Target, a bacterial DUF4143 domain-containing protein: MRNLSQFQKFLTLLAGRVGQVVNLASLGNDVGASSTTIRNWLSVLKASYVVFELPPFFENVQKRVIKSPKIFFTDVGLAAFLLGIHTAEQASRDPLRGSLYENLVVADIVKSALNKGIRPETYFFRDSHGNEIDMLIREKGVLIPVEIKSASTYSAHFVKMLEWFKTLGIRRAAPGAVLYNGEQPFNIRGVRVFNPLHVEDIWDTLTMPLEKGEP

Starting nanobody, numbered sequentially along the chain rather than by an antibody scheme: QVQLVESGGGLVQAGGSLRLSCAASGNIGLLYIMGWYRQTPGSQRELVATILFVLSYVAGNTNYVDSVKGRFTISGDNAKNTVYLQMSSLKPEDTAVYYCNLKQLIPPEGAEDNYWGQGTQVTVSS

Folding the sequences together gives this model.
Amino acid sequence: MRNLSQFQKFLTLLAGRVGQVVNLASLGNDVGASSTTIRNWLSVLKASYVVFELPPFFENVQKRVIKSPKIFFTDVGLAAFLLGIHTAEQASRDPLRGSLYENLVVADIVKSALNKGIRPETYFFRDSHGNEIDMLIREKGVLIPVEIKSASTYSAHFVKMLEWFKTLGIRRAAPGAVLYNGEQPFNIRGVRVFNPLHVEDIWDTLTMPLEKGEP
Amino acid sequence: QVQLVESGGGLVQAGGSLRLSCAASGNIGLLYIMGWYRQTPGSQRELVATILFVLSYVAGNTNYVDSVKGRFTISGDNAKNTVYLQMSSLKPEDTAVYYCNLKQLIPPEGAEDNYWGQGTQVTVSS
């Protein structure tokens, strides 16, 4: 393997881009490898479940515009290892804390569905103006937008993108959820707010219908 | 170019425990899977458990055949390129030759991508 150092650099750079839309040409330039080589390595990583993709969601499916997926690590500990983050204290101070938290939560949601024998329909949303929803889940025809925040204190700003997403008028879209790193679960205008690390079953918590009249 | 040294097989009573180990040496790549397969006479080798190695990191990506879930645990030692299979609540049906396997997902230049140990006999008496 004459490209062992290039592969290691590729993995490290990929970890630094966790939760971002991947540009293979840019990655190839930074590694010093062709986009074909990068594509082949990514294919091996996906087939071995080192990483997985979150595809973009588009309203006009019949006229597909191909967008690159976001890449996540199945084991967020590997991503941290590649970034030189060896302790929880280092992780809490790292500029990528939010991205690593997003990876942890996204991977937990996907694994929760898979453990139940469900093949989850999951996406992210991003428009040309930079408006973004971290994760979208489709279950029983209902689209559930999910915002993921690493902060421990709730802020009213956390629901801003969910409220914006509602203005798009997408058929059968739920108000959604905010998954944050705080202690208190609650509901705000149909939006579930909770800590994903404090629930027994994150998939069921996200996909369970709200009872009529619940806050 | 890669050698696999297995140990830990033997005879054990049903309900007992046994621990297999397999150390890998030689020209090992940066991304590989180690694991255990087992075989009885007249049958094909059956996957038992695998674990993923990435550089010097033992990833949490494990896979088990259904018949051993909850009873067998695979683990790795990243410093020694060694995999362990802790077998508990053993049944006579677990009697087989257990083979260590190493599969290189990105093999070094000129290396094979798949290596097998010589096998170790596990016999579970009733």
């Amino acid at each position: 393997m004459r490209n062992l150092s290039q592969f290691q650099k590729f993995l490290t750079l990929l970890a630094g881009r966790v939760g971002q839309v991947v540009n293979l040409a840019s990655l190839g330039n930074d590694v010093g490898a062709s986009s074909t080589t990068i594509r082949n390595w990514l294919s091996v990583l996906k087939a071995s479940y080192v990483v997985f993709e979150l595809p973009p969601f588009f309203e006009n499916v019949q006229k597909r515009v191909i967008k690159s997926p976001k890449i996540f690590f199945t084991d967020v500990g590997l991503a941290a290892f590649l970034l030189g983050i060896h302790t929880a204290e280092q992780a809490s101070r790292d500029p990528l804390r939010g991205s690593l938290y997003e990876n942890l939560v996204v991977a937990d949601i996907v694994k929760s569905a898979l453990n139940k024998g469900i093949r989850p329909e999951t996406y992210f949303f991003r428009d040309s103006h930079g408006n973004e929803i971290d994760m979208l889940i489709r279950e029983k025809g209902v689209l559930i937008p999910v915002e993921i925040k690493s902060a421990s204190t709730y802020s009213a700003h956390f629901v801003k993108m969910l409220e914006w997403f509602k203005t798009l008028g997408i058929r059968r879209a739920a108000p959604g959820a905010v998954l944050y790193n705080g202690e208190q679960p609650f509901n705000i205008r149909g939006v579930r707010v909770f800590n994903p690390l404090h629930v027994e079953d994150i998939w069921d918590t996200l996909t369970m219908p709200l009872e009529k009249g619940e806050p | 170019q890669v050698q696999l040294v297995e140990s830990g097989g033997g005879l054990v009573q049903a309900g007992g425990s046994l621990r297999l180990s397999c150390a890998a040496s030689g020209n090992i790549g940066l991304l590989y899977i180690m694991g255990w397969y087992r075989q009885t006479p007249g049958s094909q080798r059956e996957l038992v458990a695998t674990i993923l190695f990435v550089l010097s990191y033992v990833a949490g990506n494990t896979n088990y055949v259904d018949s051993v879930k909850g009873r067998f645990t695979i683990s790795g030692d990243n410093a020694k390129n060694t995999v362990y299979l802790q077998m508990s609540s053993l049944k006579p049906e677990d009697t087989a030759v257990y083979y260590c396997n190493l599969k290189q997902l990105i093999p070094p230049e000129g290396a094979e991508d798949n290596y097998w140990g010589q096998g170790t006999q596990v016999t579970v008496s009733s």

All structures and outcomes here were predicted by a model, and none was measured in the lab.

## Trial 1

The first trial made Y57->F + I106->F + P107->W. In CDR2, Y57 hydrogen-bonded to target D75 and the L78 backbone, and lay against G77, L78 and F81. In CDR3, I106 rested on target F7, W41 and V44, while P107 had no regular partner.

The variant scored far below the starting baseline. It could not be placed reliably on the target, so the loss could not be traced to any contact.

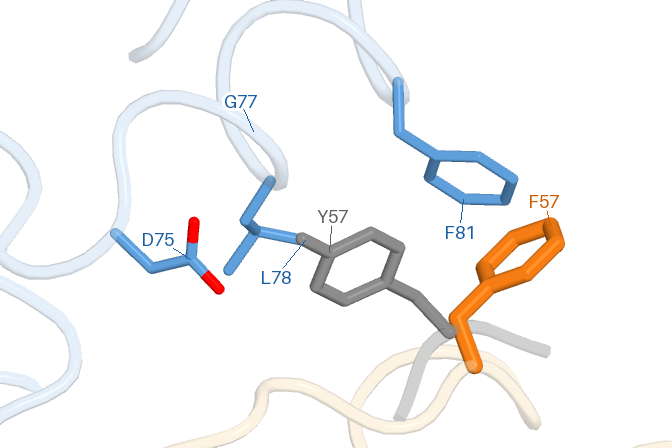
Y57->F overlaid on the earlier pose, with the old side chain gray, the new one orange and target D75, G77, L78 and F81 blue. These views use one predicted model apiece and draw its polar contacts as dashes; only those that persist from model to model count as bonds in the text.

## Trial 2

L30->F + Y57->F + E109->N changed Y57 again, along with CDR1's L30, which touched target L4 and F7, and CDR3's E109, which had no stable contact. Predicted binding was weaker and the pose uncertain. Phenylalanine lacks tyrosine's hydroxyl, so lost hydrogen bonding at 57 may have contributed.

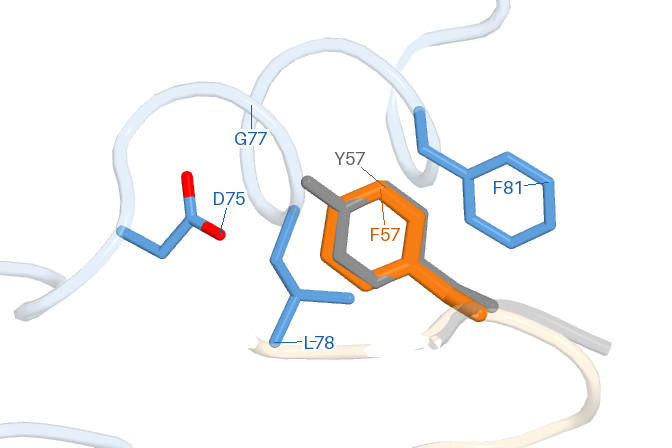
Y57->F beside target D75, G77, L78 and F81.

## Trial 3

L30->R + L55->Y + L105->M replaced a leucine in each CDR. L30 met target L4 and F7, L55 met target Q8 and L11, and L105 grazed target V44 and S48. The combination was expected to hurt greatly, and no dependable pose emerged. Added charge and bulk may have suited these mostly nonpolar helical surfaces poorly.

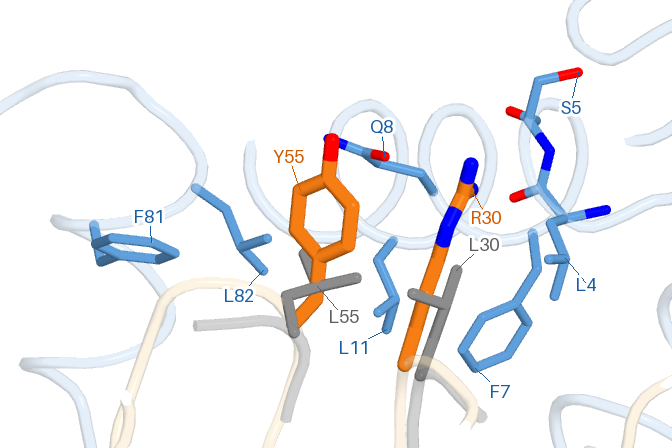
L55->Y and L30->R overlaid on the earlier pose, near target L4, F7, Q8 and L11.

## Trial 4

V58->P altered a CDR2 residue with no lasting target contact. It scored below the baseline. The proline also stayed off the target, while binder V54 gained contact with target V50, and framework N61 hydrogen-bonded to the target's S48 backbone. These gains did not explain the decline.

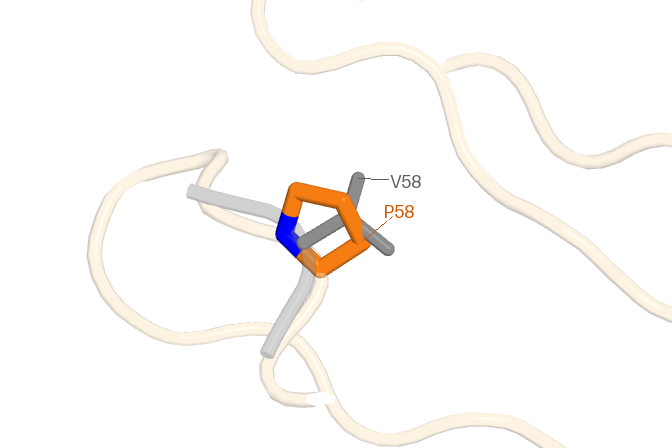
V58->P, with no target residue close enough to draw.

## Trial 5

In L55->F + Y57->F + P108->R, the old leucine touched target Q8 and L11, the tyrosine bonded to target D75 and L78, and the CDR3 proline brushed target M1. Predicted binding came out weaker.

F55 additionally reached target L82, and R108 met target L4. F57 kept its packing but lost both hydrogen bonds, which plausibly outweighed the extra contacts.

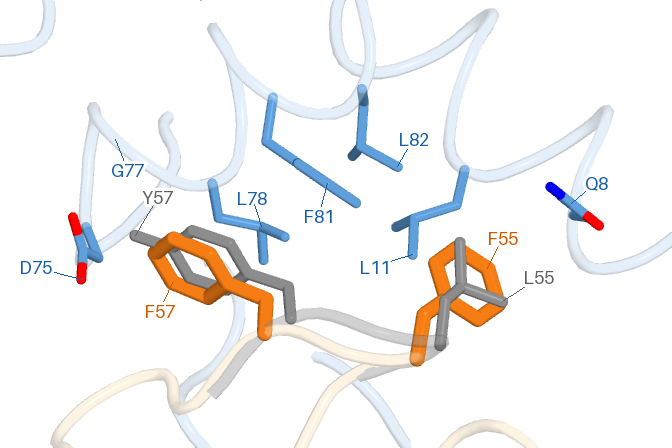
Y57->F and L55->F among target Q8, L11, D75, L78, F81 and L82.

## Trial 6

L52->N + L55->V + S56->Y lay within CDR2, where L52 contacted target V50, L55 contacted target Q8 and L11, and S56 skimmed target F81. The design scored far below the baseline, with no settled pose. Making one leucine polar and shortening the other may have cost hydrophobic contact.

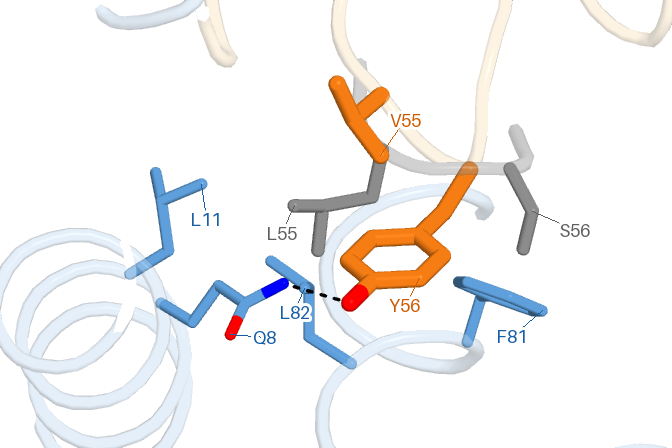
L55->V and S56->Y with target Q8, L11, F81 and L82.

## Trial 7

S56->P + Y57->M + L105->F replaced the tyrosine bonded to target D75 and L78, plus two light contacts: S56 with target F81, and L105 with target V44 and S48. Predicted binding was much weaker, and the binder's placement was unclear. Methionine offers neither ring nor hydroxyl, one possible cause.

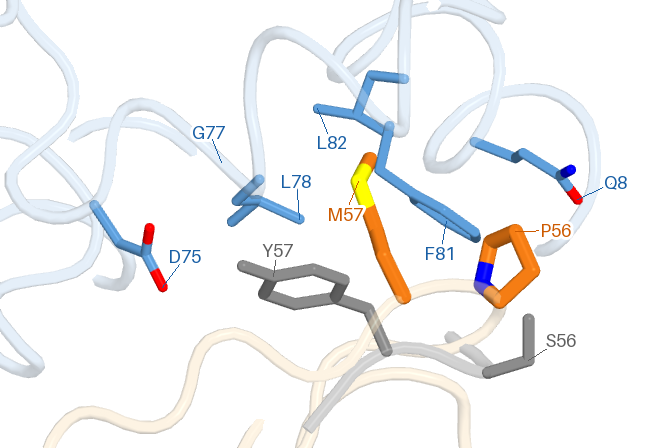
Y57->M and S56->P overlaid on the earlier pose, near target D75, G77, L78 and F81.

## Trial 8

Next came V54->Q + A59->V + L105->G. V54 sat against target L78, while A59 only grazed target D75, as L105 did target V44 and S48. These edits were expected to hurt substantially. No reliable pose was available to explain this, though a polar glutamine may have been a poor partner for target L78.

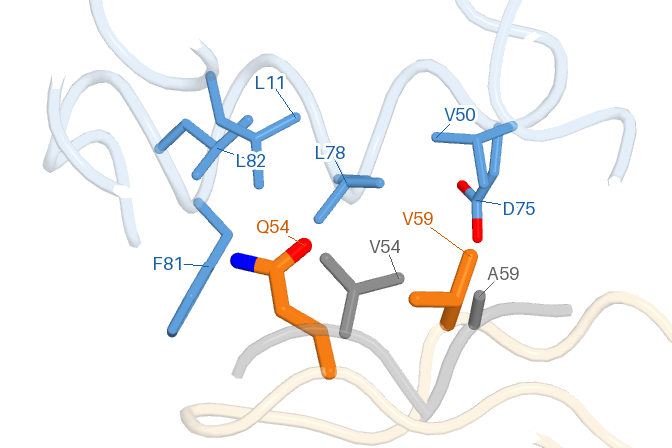
V54->Q and A59->V overlaid on the earlier pose, near target V50, D75, L78 and F81.

## Trial 9

L30->G + S56->N + E109->D changed the leucine on target L4 and F7, the serine skimming target F81, and an unengaged glutamate. The variant scored far above the baseline and replaced it, carrying all three edits forward.

G30 now only brushed target L4 and F7, N56 had no regular partner, and D109 lightly touched target N3. Contact with target V50 passed from binder L52 to V54. The contacts did not explain so large a gain. Glycine may have let CDR1 settle differently, but no edit was tested alone.

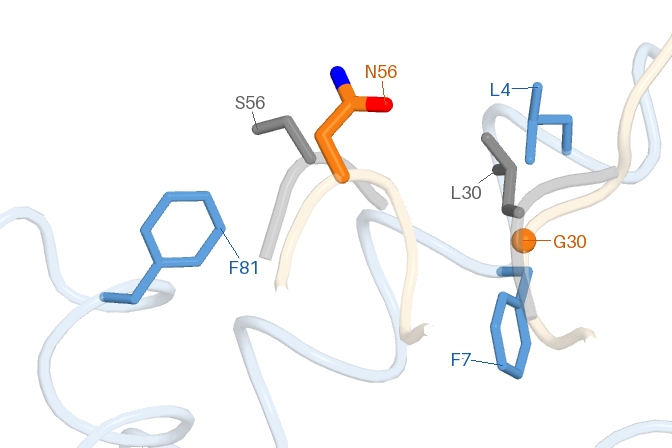
L30->G and S56->N with target L4, F7 and F81.

## Trial 10

G30->Q + L31->P + Y57->W was made on the new baseline. There G30 grazed target L4 and F7, L31 lay against target F7, V44 and L45, and Y57 retained its bonds to target D75 and L78. Predicted binding was far weaker.

Q30 made fuller contact with target L4 and F7, but P31 lost target L45, and L55 lost target L11. W57 still bonded to target D75, though not to the L78 backbone. The indole probably could not reproduce the hydroxyl's geometry, and the CDR1 edits may also have mattered.

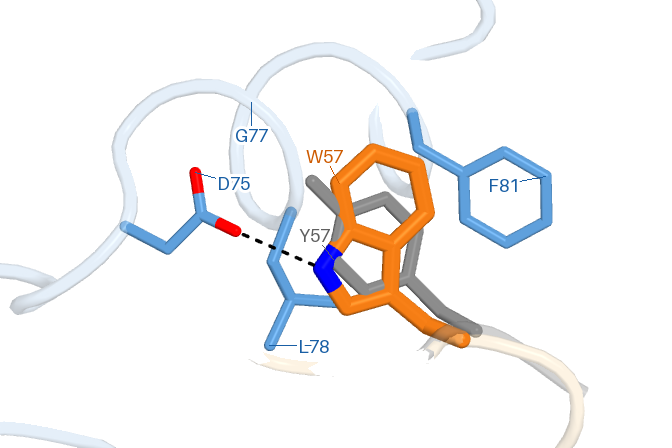
Y57->W against target D75, G77, L78 and F81.

## Trial 11

I28->M + A59->S + D109->F changed residues that lightly touched target L4, D75 and N3, respectively. The design scored about level with the baseline and was not kept. S59 still brushed target D75, while M28 and F109 made no consistent contact, suggesting tolerant positions at the rim.

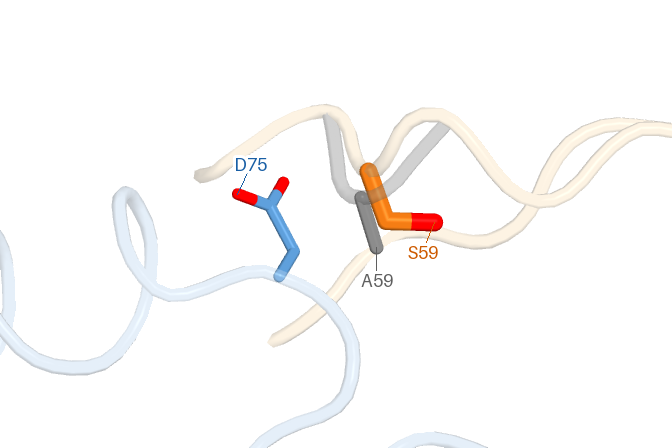
A59->S next to target D75.

## Trial 12

Before G30->S + A59->L + I106->G, G30 grazed target L4 and F7, A59 grazed target D75, and I106 covered target F7, W41 and V44. The set was expected to hurt badly.

S30 settled on target F7, and L59 on target V50, D75 and L78, while L31 lost target L45. G106 kept only a faint contact with target F7, and binder P107 moved onto target F7 and W41. Removing the isoleucine from this hydrophobic patch was a likely cost.

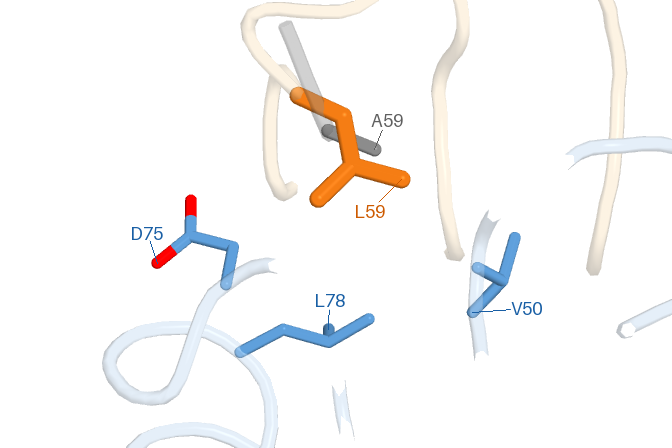
A59->L with target V50, D75 and L78.

## Trial 13

L105->H + I106->L + D109->F edited CDR3. I106 occupied the target's F7, W41 and V44 patch, with L105 skimming target V44 and S48, and D109 skimming target N3. The result scored far below the baseline.

Neither H105 nor L106 held a contact. F109 took over the patch, and P107 met target N3 and F7. The loop apparently sat differently, and covering the same patch from another position did not compensate.

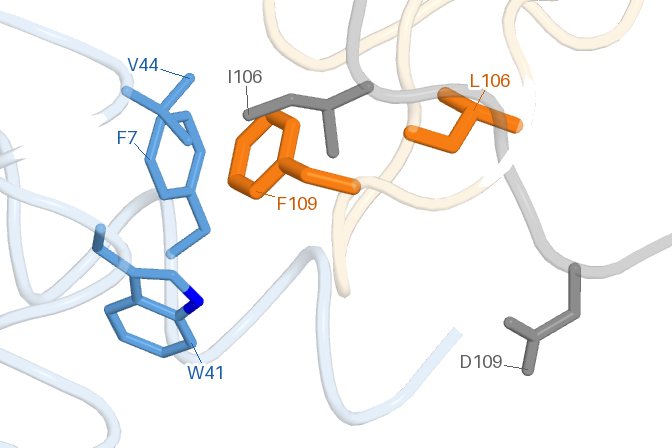
D109->F and I106->L at target F7, W41 and V44, with the old binder overlaid on the new pose.

## Trial 14

L31->F enlarged the CDR1 side chain resting on target F7, V44 and L45. With this edit alone, predicted binding was much weaker. F31 kept those partners and added target V50, which binder V54 lost. The ring may have crowded its CDR2 neighbour despite being suitably hydrophobic.

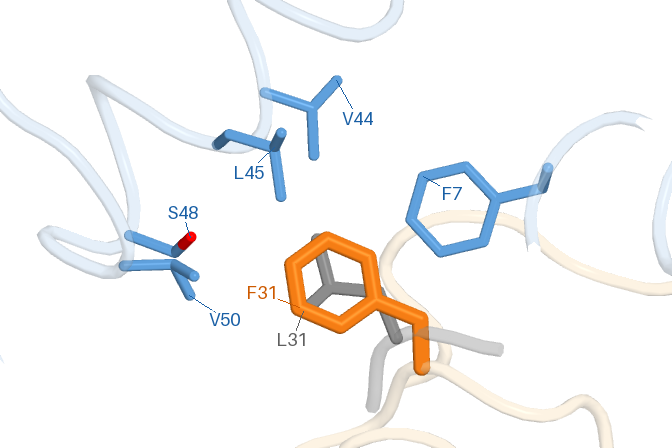
L31->F among target F7, V44, L45, S48 and V50.

## Trial 15

N27->V changed a CDR1 residue without a regular target partner. Predicted binding was essentially unchanged, and the baseline stayed. Valine did not engage the target either, probably why the switch in polarity mattered little.

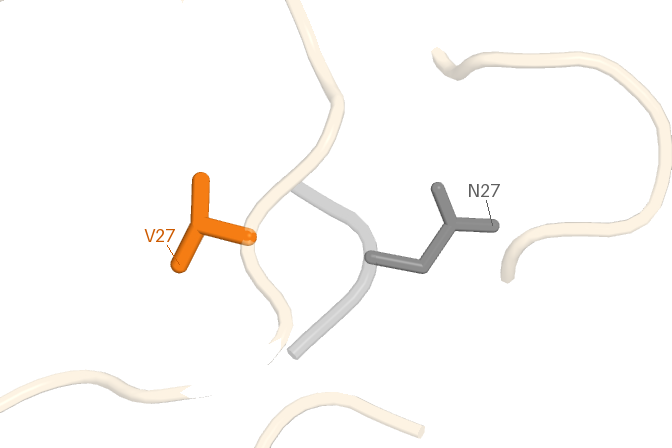
N27->V, with no target residue near enough to show.

## Trial 16

N114->D put a negative charge at a CDR3 position with no persistent target contact. It was expected neither to help nor to hurt, and was not retained. The aspartate likewise found no partner.

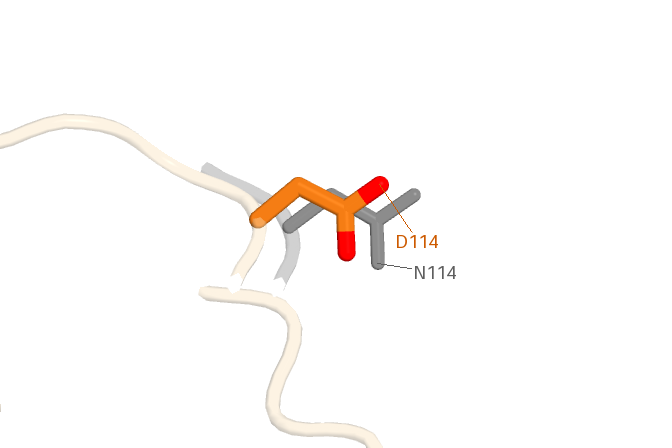
N114->D, with no target residue within drawing range.

## Trial 17

V58->P was tried again, now on a baseline where V58 brushed target D75. It scored above the baseline and was kept.

P58 made no stable contact. Binder L55 gained target F7 and lost target L11, while L31 lost target L45 and V54 lost target V50. Proline restricts the backbone and may have shaped CDR2 beside Y57. Because the same edit scored below the baseline in trial 4, its benefit apparently depended on the edits from trial 9.

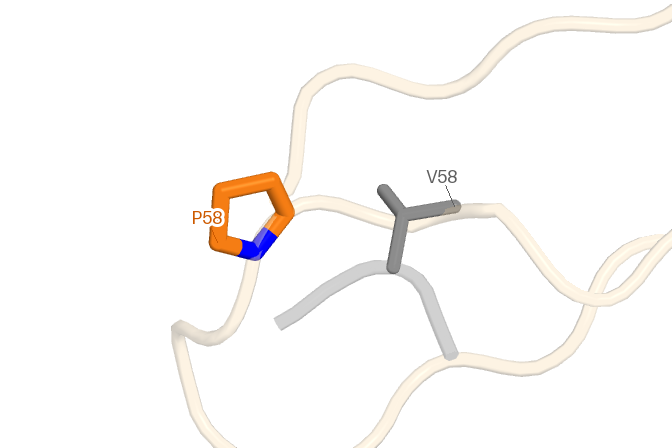
V58->P, with no target residue close enough to appear.

## Best design and target preferences

The best design carried L30->G + S56->N + V58->P + E109->D and scored far above the start, with a confidently predicted interface.

Final sequence: QVQLVESGGGLVQAGGSLRLSCAASGNIGGLYIMGWYRQTPGSQRELVATILFVLNYPAGNTNYVDSVKGRFTISGDNAKNTVYLQMSSLKPEDTAVYYCNLKQLIPPDGAEDNYWGQGTQVTVSS

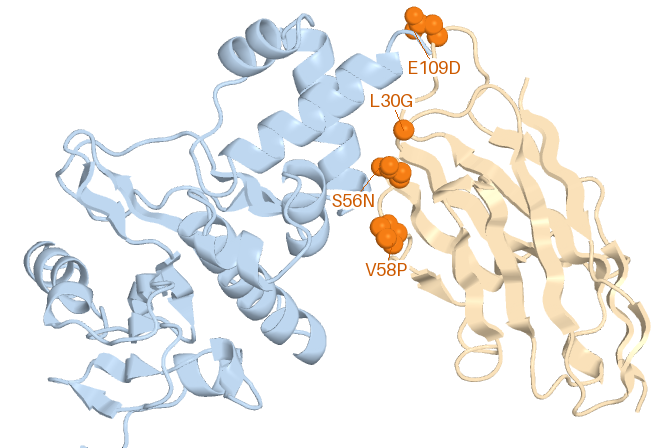
The final complex, with the target pale blue, the binder pale orange and side chains that differ from the start as orange spheres.

The predictions favored aliphatic side chains on the target's helices: binder L31 on target F7, V54 on target L78, L55 on target F7 and Q8, and I106 on target F7, W41 and V44. At binder position 57 they favored tyrosine, which packed against target G77, L78 and F81 while hydrogen-bonding to D75 and the L78 backbone. Every variant replacing it scored lower, though always alongside other edits. Binder D109 added a hydrogen bond to target N3, at a position that had seemed more tolerant.

In the surrounding binder loops, the predictions favored G30, N56 and D109 as a set, and P58 only on that background. They argued against phenylalanine at 31 and, less directly, against losing the hydroxyl at 57 or replacing V54, L55 or I106. Adding bulk merely to reach more target residues was not favored.